Mutating a Minibinder Against the Psi Subunit of DNA Polymerase III

The target is the DNA polymerase III psi subunit from Sphingobacteriaceae, or possibly one domain of it. The binding site combines helical residues, including A100, with neighboring loops.

Hold that location in mind while reading the sequences.

Target sequence: MHIENPLAFSFIMQEDIFLLNNDKAVYNHPPIIKEETVEPPVTETPPLSFNYLGKHKKNFLIITHYQNTDFIAPNHLTALENTIKRLDFSLDDVAILNCAKHPEATLEQLTTFFSPQKLLVLGQYALPVELKSITINKLHQLNSCRTLFTFSFDEMMDNNEYKKAFWEQMKQL

Starting binder: SMSLEELIERFLRRLERRFPPDDPDREFAMNWFFRQAANIAARPDASEEEKKRLLRASFRRLMAAFQ

None of these binders has been made or assayed; every structure and every effect on binding is computed.

The 67-residue minibinder meets the site mainly through its second and third helices. Each design is made from the best one so far, called the reference, and compared with it. Mutations always refer to the binder.

1. F28I and F66Y are introduced together. In the starting binder, F28 of helix 2 rests against target L127, V129 and K132, while F66 of helix 3 also lies against K132. The pair is strongly disfavored by the calculation. No reliable binding arrangement emerges, so the new contacts cannot be described. A ring lost at 28 or a hydroxyl added at 66 could be responsible.

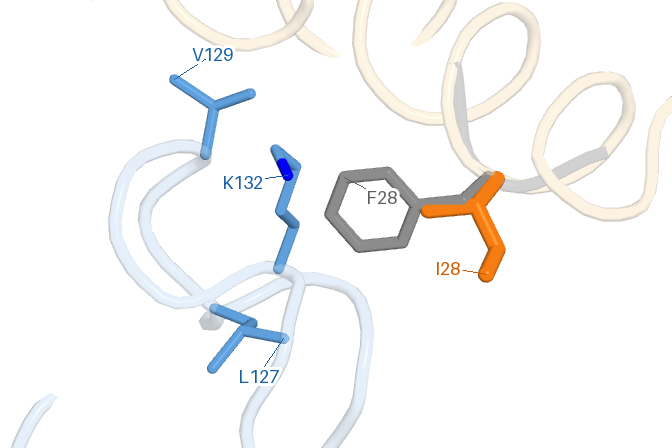
F28I near target L127, V129 and K132, with the old side chain in gray, the new one in orange and target residues in blue. Throughout, dashed lines are the polar contacts of just the one model drawn; the description keeps to bonds found in a majority of the models.

2. R61E reverses a charge in helix 3. The arginine hydrogen-bonds to the backbone of target A105, touches T106 and V129, and forms a salt bridge with E130. Predicted affinity falls sharply, and the binder cannot be placed with confidence. Glutamate probably repels target E130, and it cannot donate the hydrogen bond that arginine supplies.

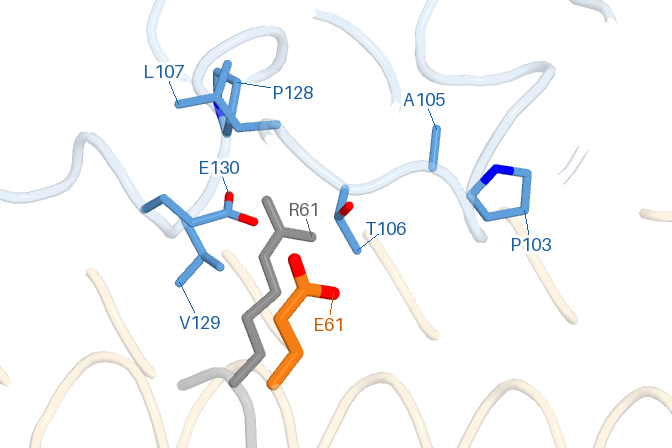
R61E among target residues including A105, T106, V129 and E130.

3. This design combines F11Y and Q36L. F11, in helix 1, only grazes target M13; Q36, in helix 2, hydrogen-bonds to the backbone of target P103. The combination is predicted to be very harmful. The binder repositions, Y11 has no lasting target contact, and L36 lies against P103 without the hydrogen bond. Losing that bond is a plausible cause, although the tyrosine may contribute.

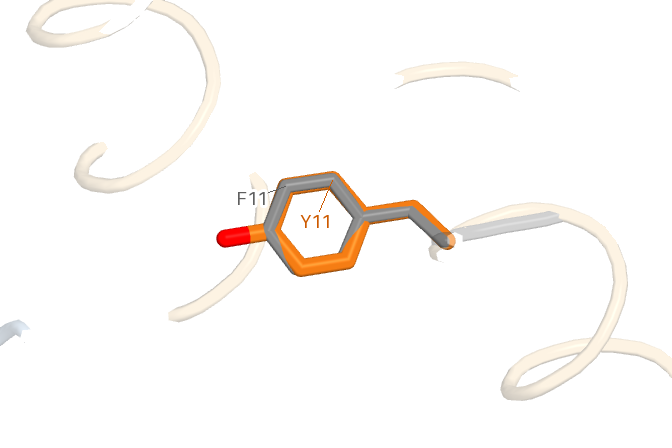
F11Y, with no target residue near enough to be drawn.

4. N39L replaces a helix 2 asparagine that hydrogen-bonds to target H65 and Q67 and touches A100. Predicted affinity falls. Leucine keeps only the A100 contact, and as the binder moves, its F28 leaves target L127. The two residues are similar in size, which suggests that the missing polar group is what matters.

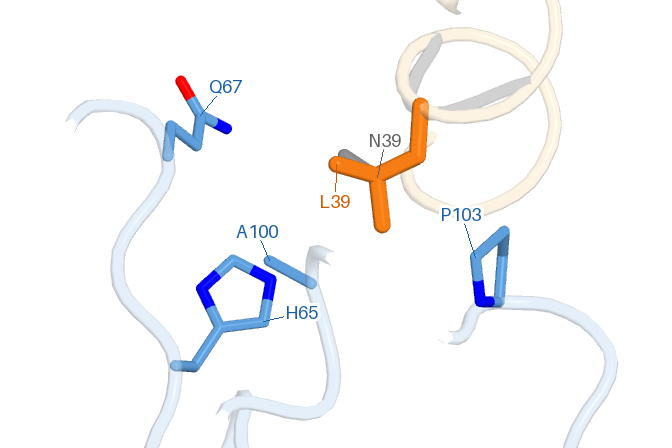
N39L beside target H65, Q67, A100 and P103.

5. F28W enlarges the ring that sits against target L127, V129 and K132. The mutation is heavily disfavored by the calculation. W28 reaches V129 and K132 but not L127. In the altered arrangement, binder R61 gains a hydrogen bond to the backbone of target P103, but binder R43 loses contact with P103 and binder A65 loses its backbone hydrogen bond to K132. The indole appears too bulky to sit where the phenyl ring does.

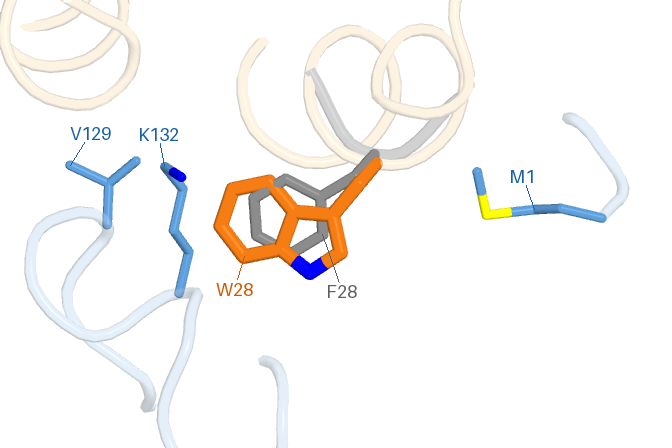
F28W with target M1, V129 and K132.

6. F11L is paired with R35M. F11 has just its glancing contact with target M13, and R35, in helix 2, lies along target H65 and Y125. Together they are predicted to be harmless, but without a gain the reference stays. The binder adjusts its position, L11 makes no steady contact, and M35 retains both of the arginine's partners. A long, flexible side chain may serve at 35 even without a charge.

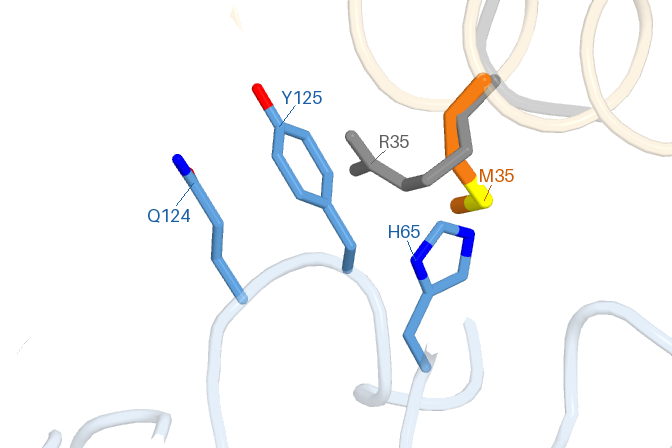
R35M next to target H65, Q124 and Y125.

7. The mutations here are R10Y and F66M. R10, in helix 1, has no consistent partner on the target, whereas F66 rests on target K132. Predicted affinity drops steeply. Y10 finds no partner either and M66 still touches K132, but the binder moves and its F28 loses target L127. Methionine may support this end of the interface less well than a ring, though an effect of Y10 cannot be excluded.

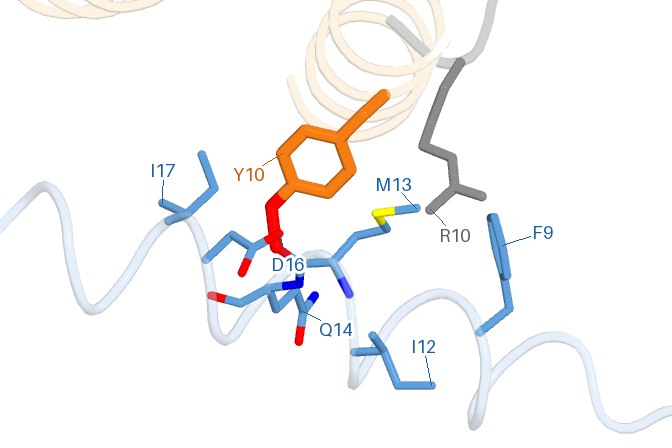
R10Y with nearby target residues including F9, I12, M13 and Q14.

8. R35Q and Q36N shorten adjacent side chains in helix 2. R35 contacts target H65 and Y125, and Q36 bonds to the backbone of target P103. The calculation strongly disfavors this design. Q35 and N36 preserve those same interactions, so the contacts do not explain the result. The binder does shift, perhaps to bring the shorter side chains within reach.

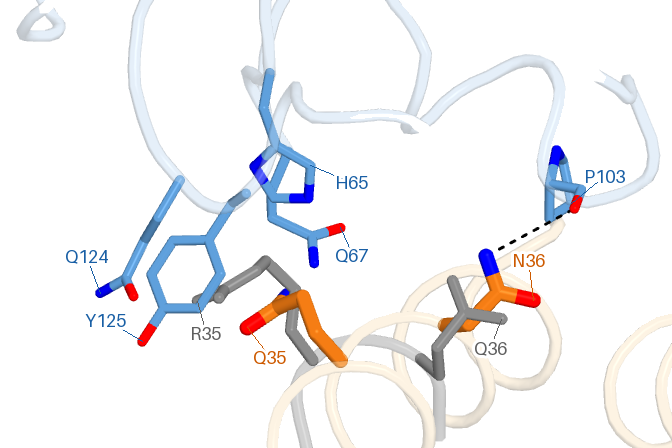
R35Q and Q36N with target H65, Q67, P103, Q124 and Y125.

9. F28W now accompanies F66Y. Both original phenylalanines touch target K132, and F28 also meets L127 and V129. A large fall in predicted affinity follows. The binder is displaced, W28 again misses L127, and Y66 stays against K132. Since F28W is very harmful alone in the prediction for design 5, it could account for the whole result; the tyrosine does not rescue it.

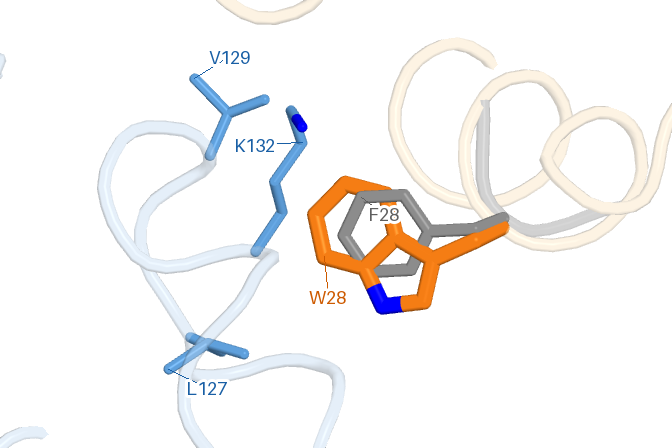
F28W near target L127, V129 and K132.

10. F66W, on its own, enlarges the ring lying against target K132. Predicted affinity is essentially unchanged, and the reference is kept. W66 maintains the contact, although the binder resettles and its A65 no longer touches target V129. Position 66, next to the end of the chain, seems to have room for an indole that position 28 lacks.

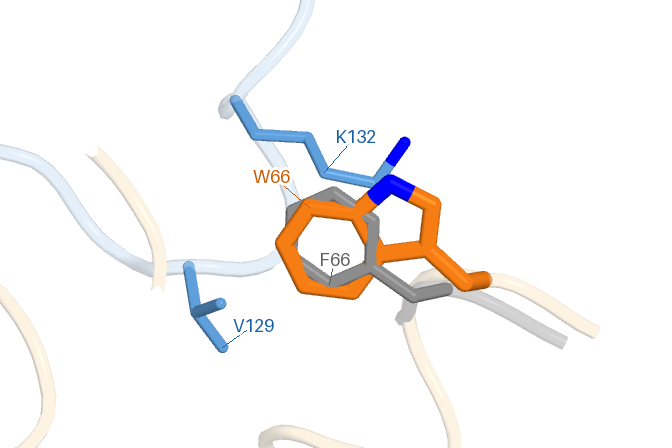
F66W beside target V129 and K132.

11. R17S is combined with F66P. R17, in helix 1, makes no steady contact with the target, and F66 leans on target K132. These mutations are predicted to be severely harmful. S17 remains without a partner, and P66 only brushes target E130, K132 and S133. As the binder moves, its Q36 gains contact with target P103 and its own Q67 hydrogen-bonds to K132, but its R43 leaves P103 and its A65 loses the backbone bond to K132. Proline removes the ring and probably distorts the helix end, though the serine is not tested separately.

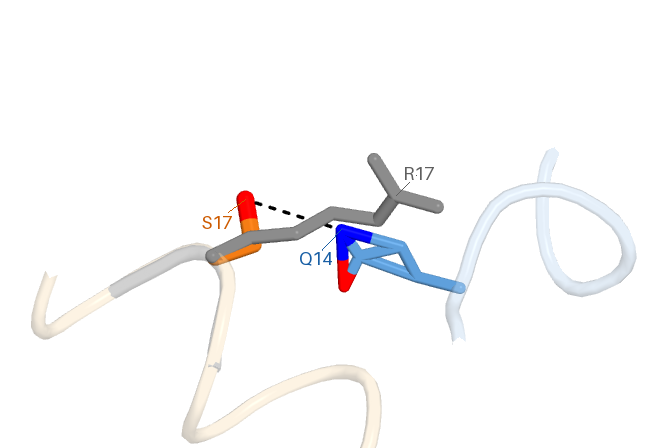
R17S with target Q14.

12. R43K alters the loop after helix 2, where the arginine touches target P103 and forms a salt bridge with E104. Predicted affinity rises, and this design becomes the reference. K43 keeps the P103 contact but not the salt bridge, and a change in the binder's position brings its Q36 against P103 as well. The slimmer lysine may allow a better fit around the proline, outweighing the lost ion pair.

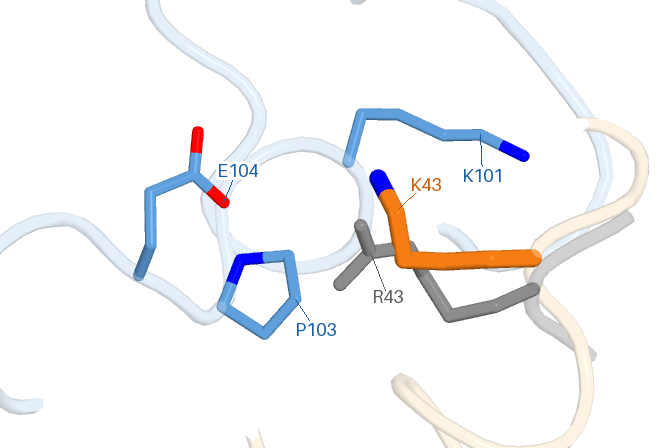
R43K near target K101, P103 and E104.

13. W32Y and N39V, both in helix 2, are made in the reference carrying K43. W32 covers target V129, while N39 bonds to target H65 and Q67 and touches A100. The design is strongly disfavored by the calculation. Y32 still meets V129, but V39 retains only A100. The repositioned binder gains a hydrogen bond from R35 to the backbone of target L127 and a salt bridge from R53 to target E104. However, binder R35 leaves H65, and binder Q36 and K43 no longer rest against P103. As in design 4, a nonpolar residue at 39 is a likely liability, and the smaller ring at 32 may add to it.

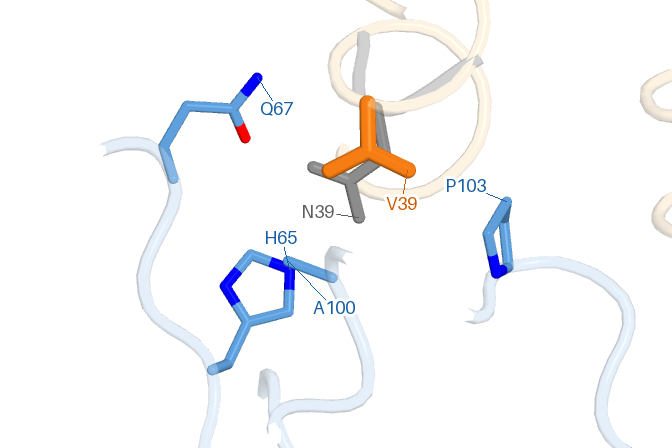
N39V with target H65, Q67, A100 and P103.

14. I40F and R61H are tried together. I40, in helix 2, touches target P103; R61 links the target's A105 backbone to E130 while contacting T106 and V129. Predicted affinity falls a long way. F40 stays on P103, and H61 touches T106, V129 and E130, but it offers E130 a hydrogen bond in place of the salt bridge and loses A105. The binder shifts, so that its F34, R53 and L54 meet target A8, E104 and P103, respectively. Meanwhile, binder Q36 loses P103 entirely and binder N39 loses its bond to target Q67. Histidine may be too short, phenylalanine too bulky, or both.

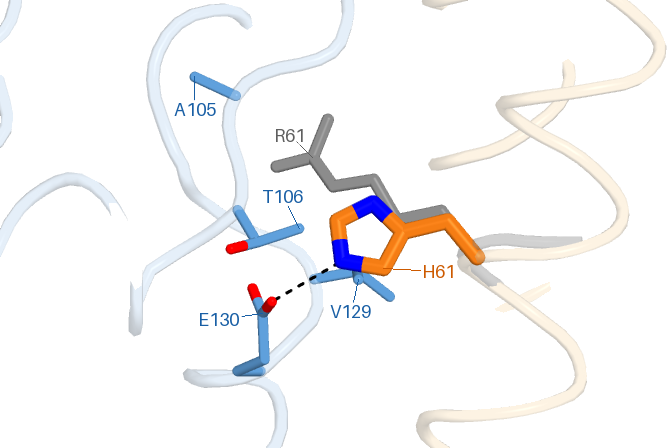
R61H among target A105, T106, V129 and E130.

15. F34R and N39D change two residues of helix 2. F34 has no regular target contact, and N39 bonds to target H65 and Q67 beside A100. The pair is predicted to be helpful and joins K43 in a new reference. R34 makes no steady contact either. With the binder repositioned, D39 keeps both hydrogen bonds and the A100 contact, and also fits against H65 and P103. A carboxylate may be a better hydrogen-bond acceptor here, but arginine at 34 could help indirectly, and neither mutation is tested alone.

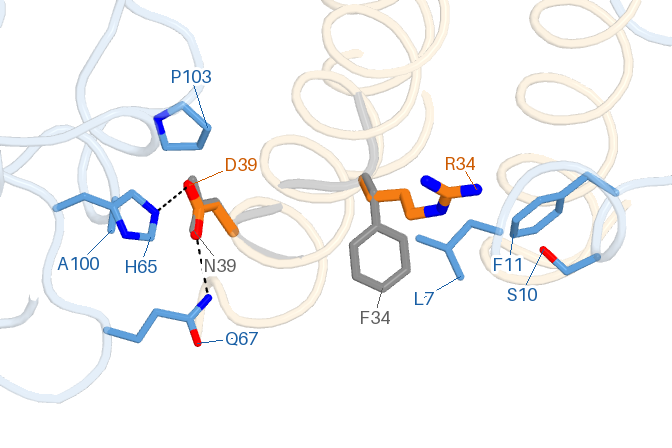
N39D and F34R with target L7, S10, F11, H65, Q67, A100 and P103.

16. F11I changes a helix 1 residue that, in the current reference, rests against target F18. The calculation is indifferent to this mutation, and it is not carried forward. I11 touches neighboring target L19 instead as the binder adjusts. One peripheral hydrophobic contact appears to substitute for another.

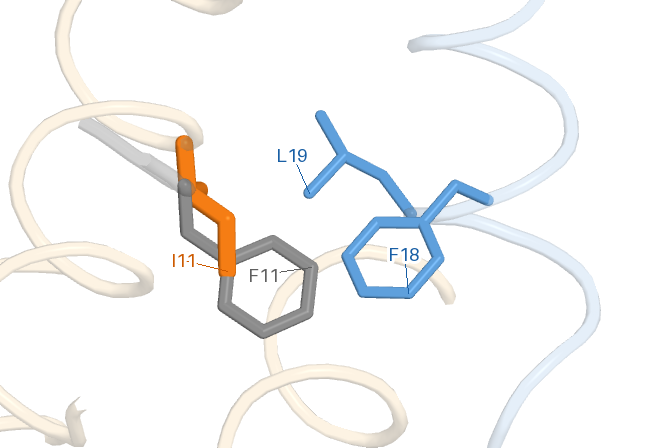
F11I near target F18 and L19.

17. F66D puts an acidic residue in place of the ring against target K132. Predicted affinity falls. D66 forms a salt bridge with the lysine, but the binder moves and its A65 loses contact with K132. An exposed ion pair is probably worth less here than a ring lying along the lysine's hydrocarbon chain.

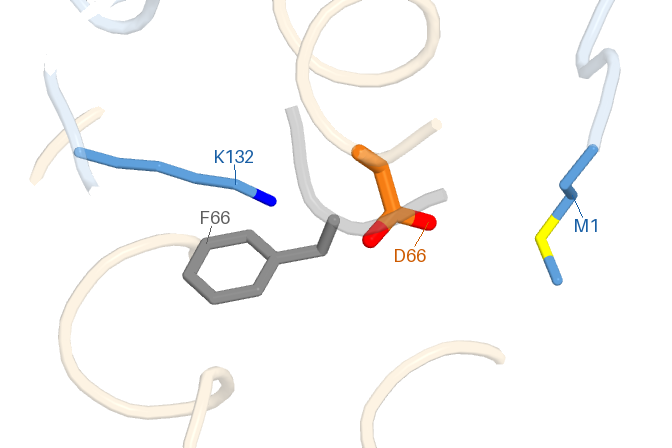
F66D with target M1 and K132.

The best design overall is design 15, which carries F34R, N39D and R43K. It is strongly favored over the starting binder by the calculation, and its interface is predicted with confidence.

Final binder: SMSLEELIERFLRRLERRFPPDDPDREFAMNWFRRQAADIAAKPDASEEEKKRLLRASFRRLMAAFQ

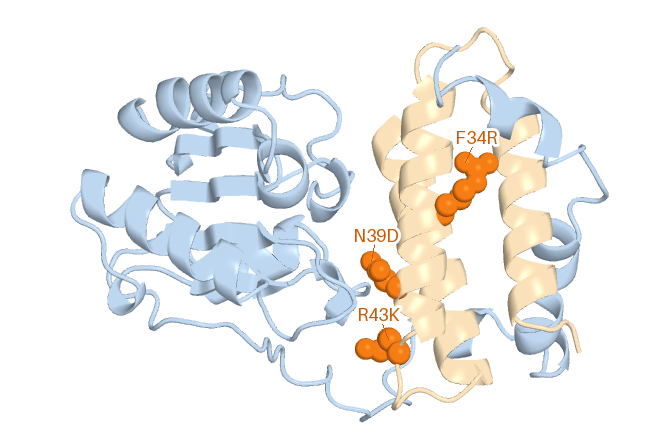
The final complex, with the target in pale blue, the binder in pale orange and the side chains that differ from the start as orange spheres.

The predictions favor a binder whose second helix carries much of the interface. Position 39 suits a small polar residue that hydrogen-bonds to target H65 and Q67, with aspartate in the best design; designs with leucine or valine are disfavored. Around target P103, they favor Q36 bonded to the backbone, I40 alongside and lysine at 43, although the evidence for 36 and 40 comes only from paired mutations. Binder R35 lies along target H65 and Y125 and, in the final model, bonds to the backbone of Q124, Y125 and L127. Methionine is tolerated there in an earlier pairing, so length may matter more than charge.

Around target L127, V129 and K132, the predictions favor phenylalanine at binder position 28, the retained W32 and A65, and phenylalanine or tryptophan at 66. From helix 3, R61 supplies a long, positive side chain that reaches both the target's A105 backbone and E130. Position 11 is peripheral and accepts another hydrophobic residue. The changes to avoid are a larger ring at 28, a nonpolar residue at 39, and an acid at 61 or 66. A salt bridge alone is a poor guide at this site: predicted affinity rises when one is lost at 43 and falls when one is gained at 66.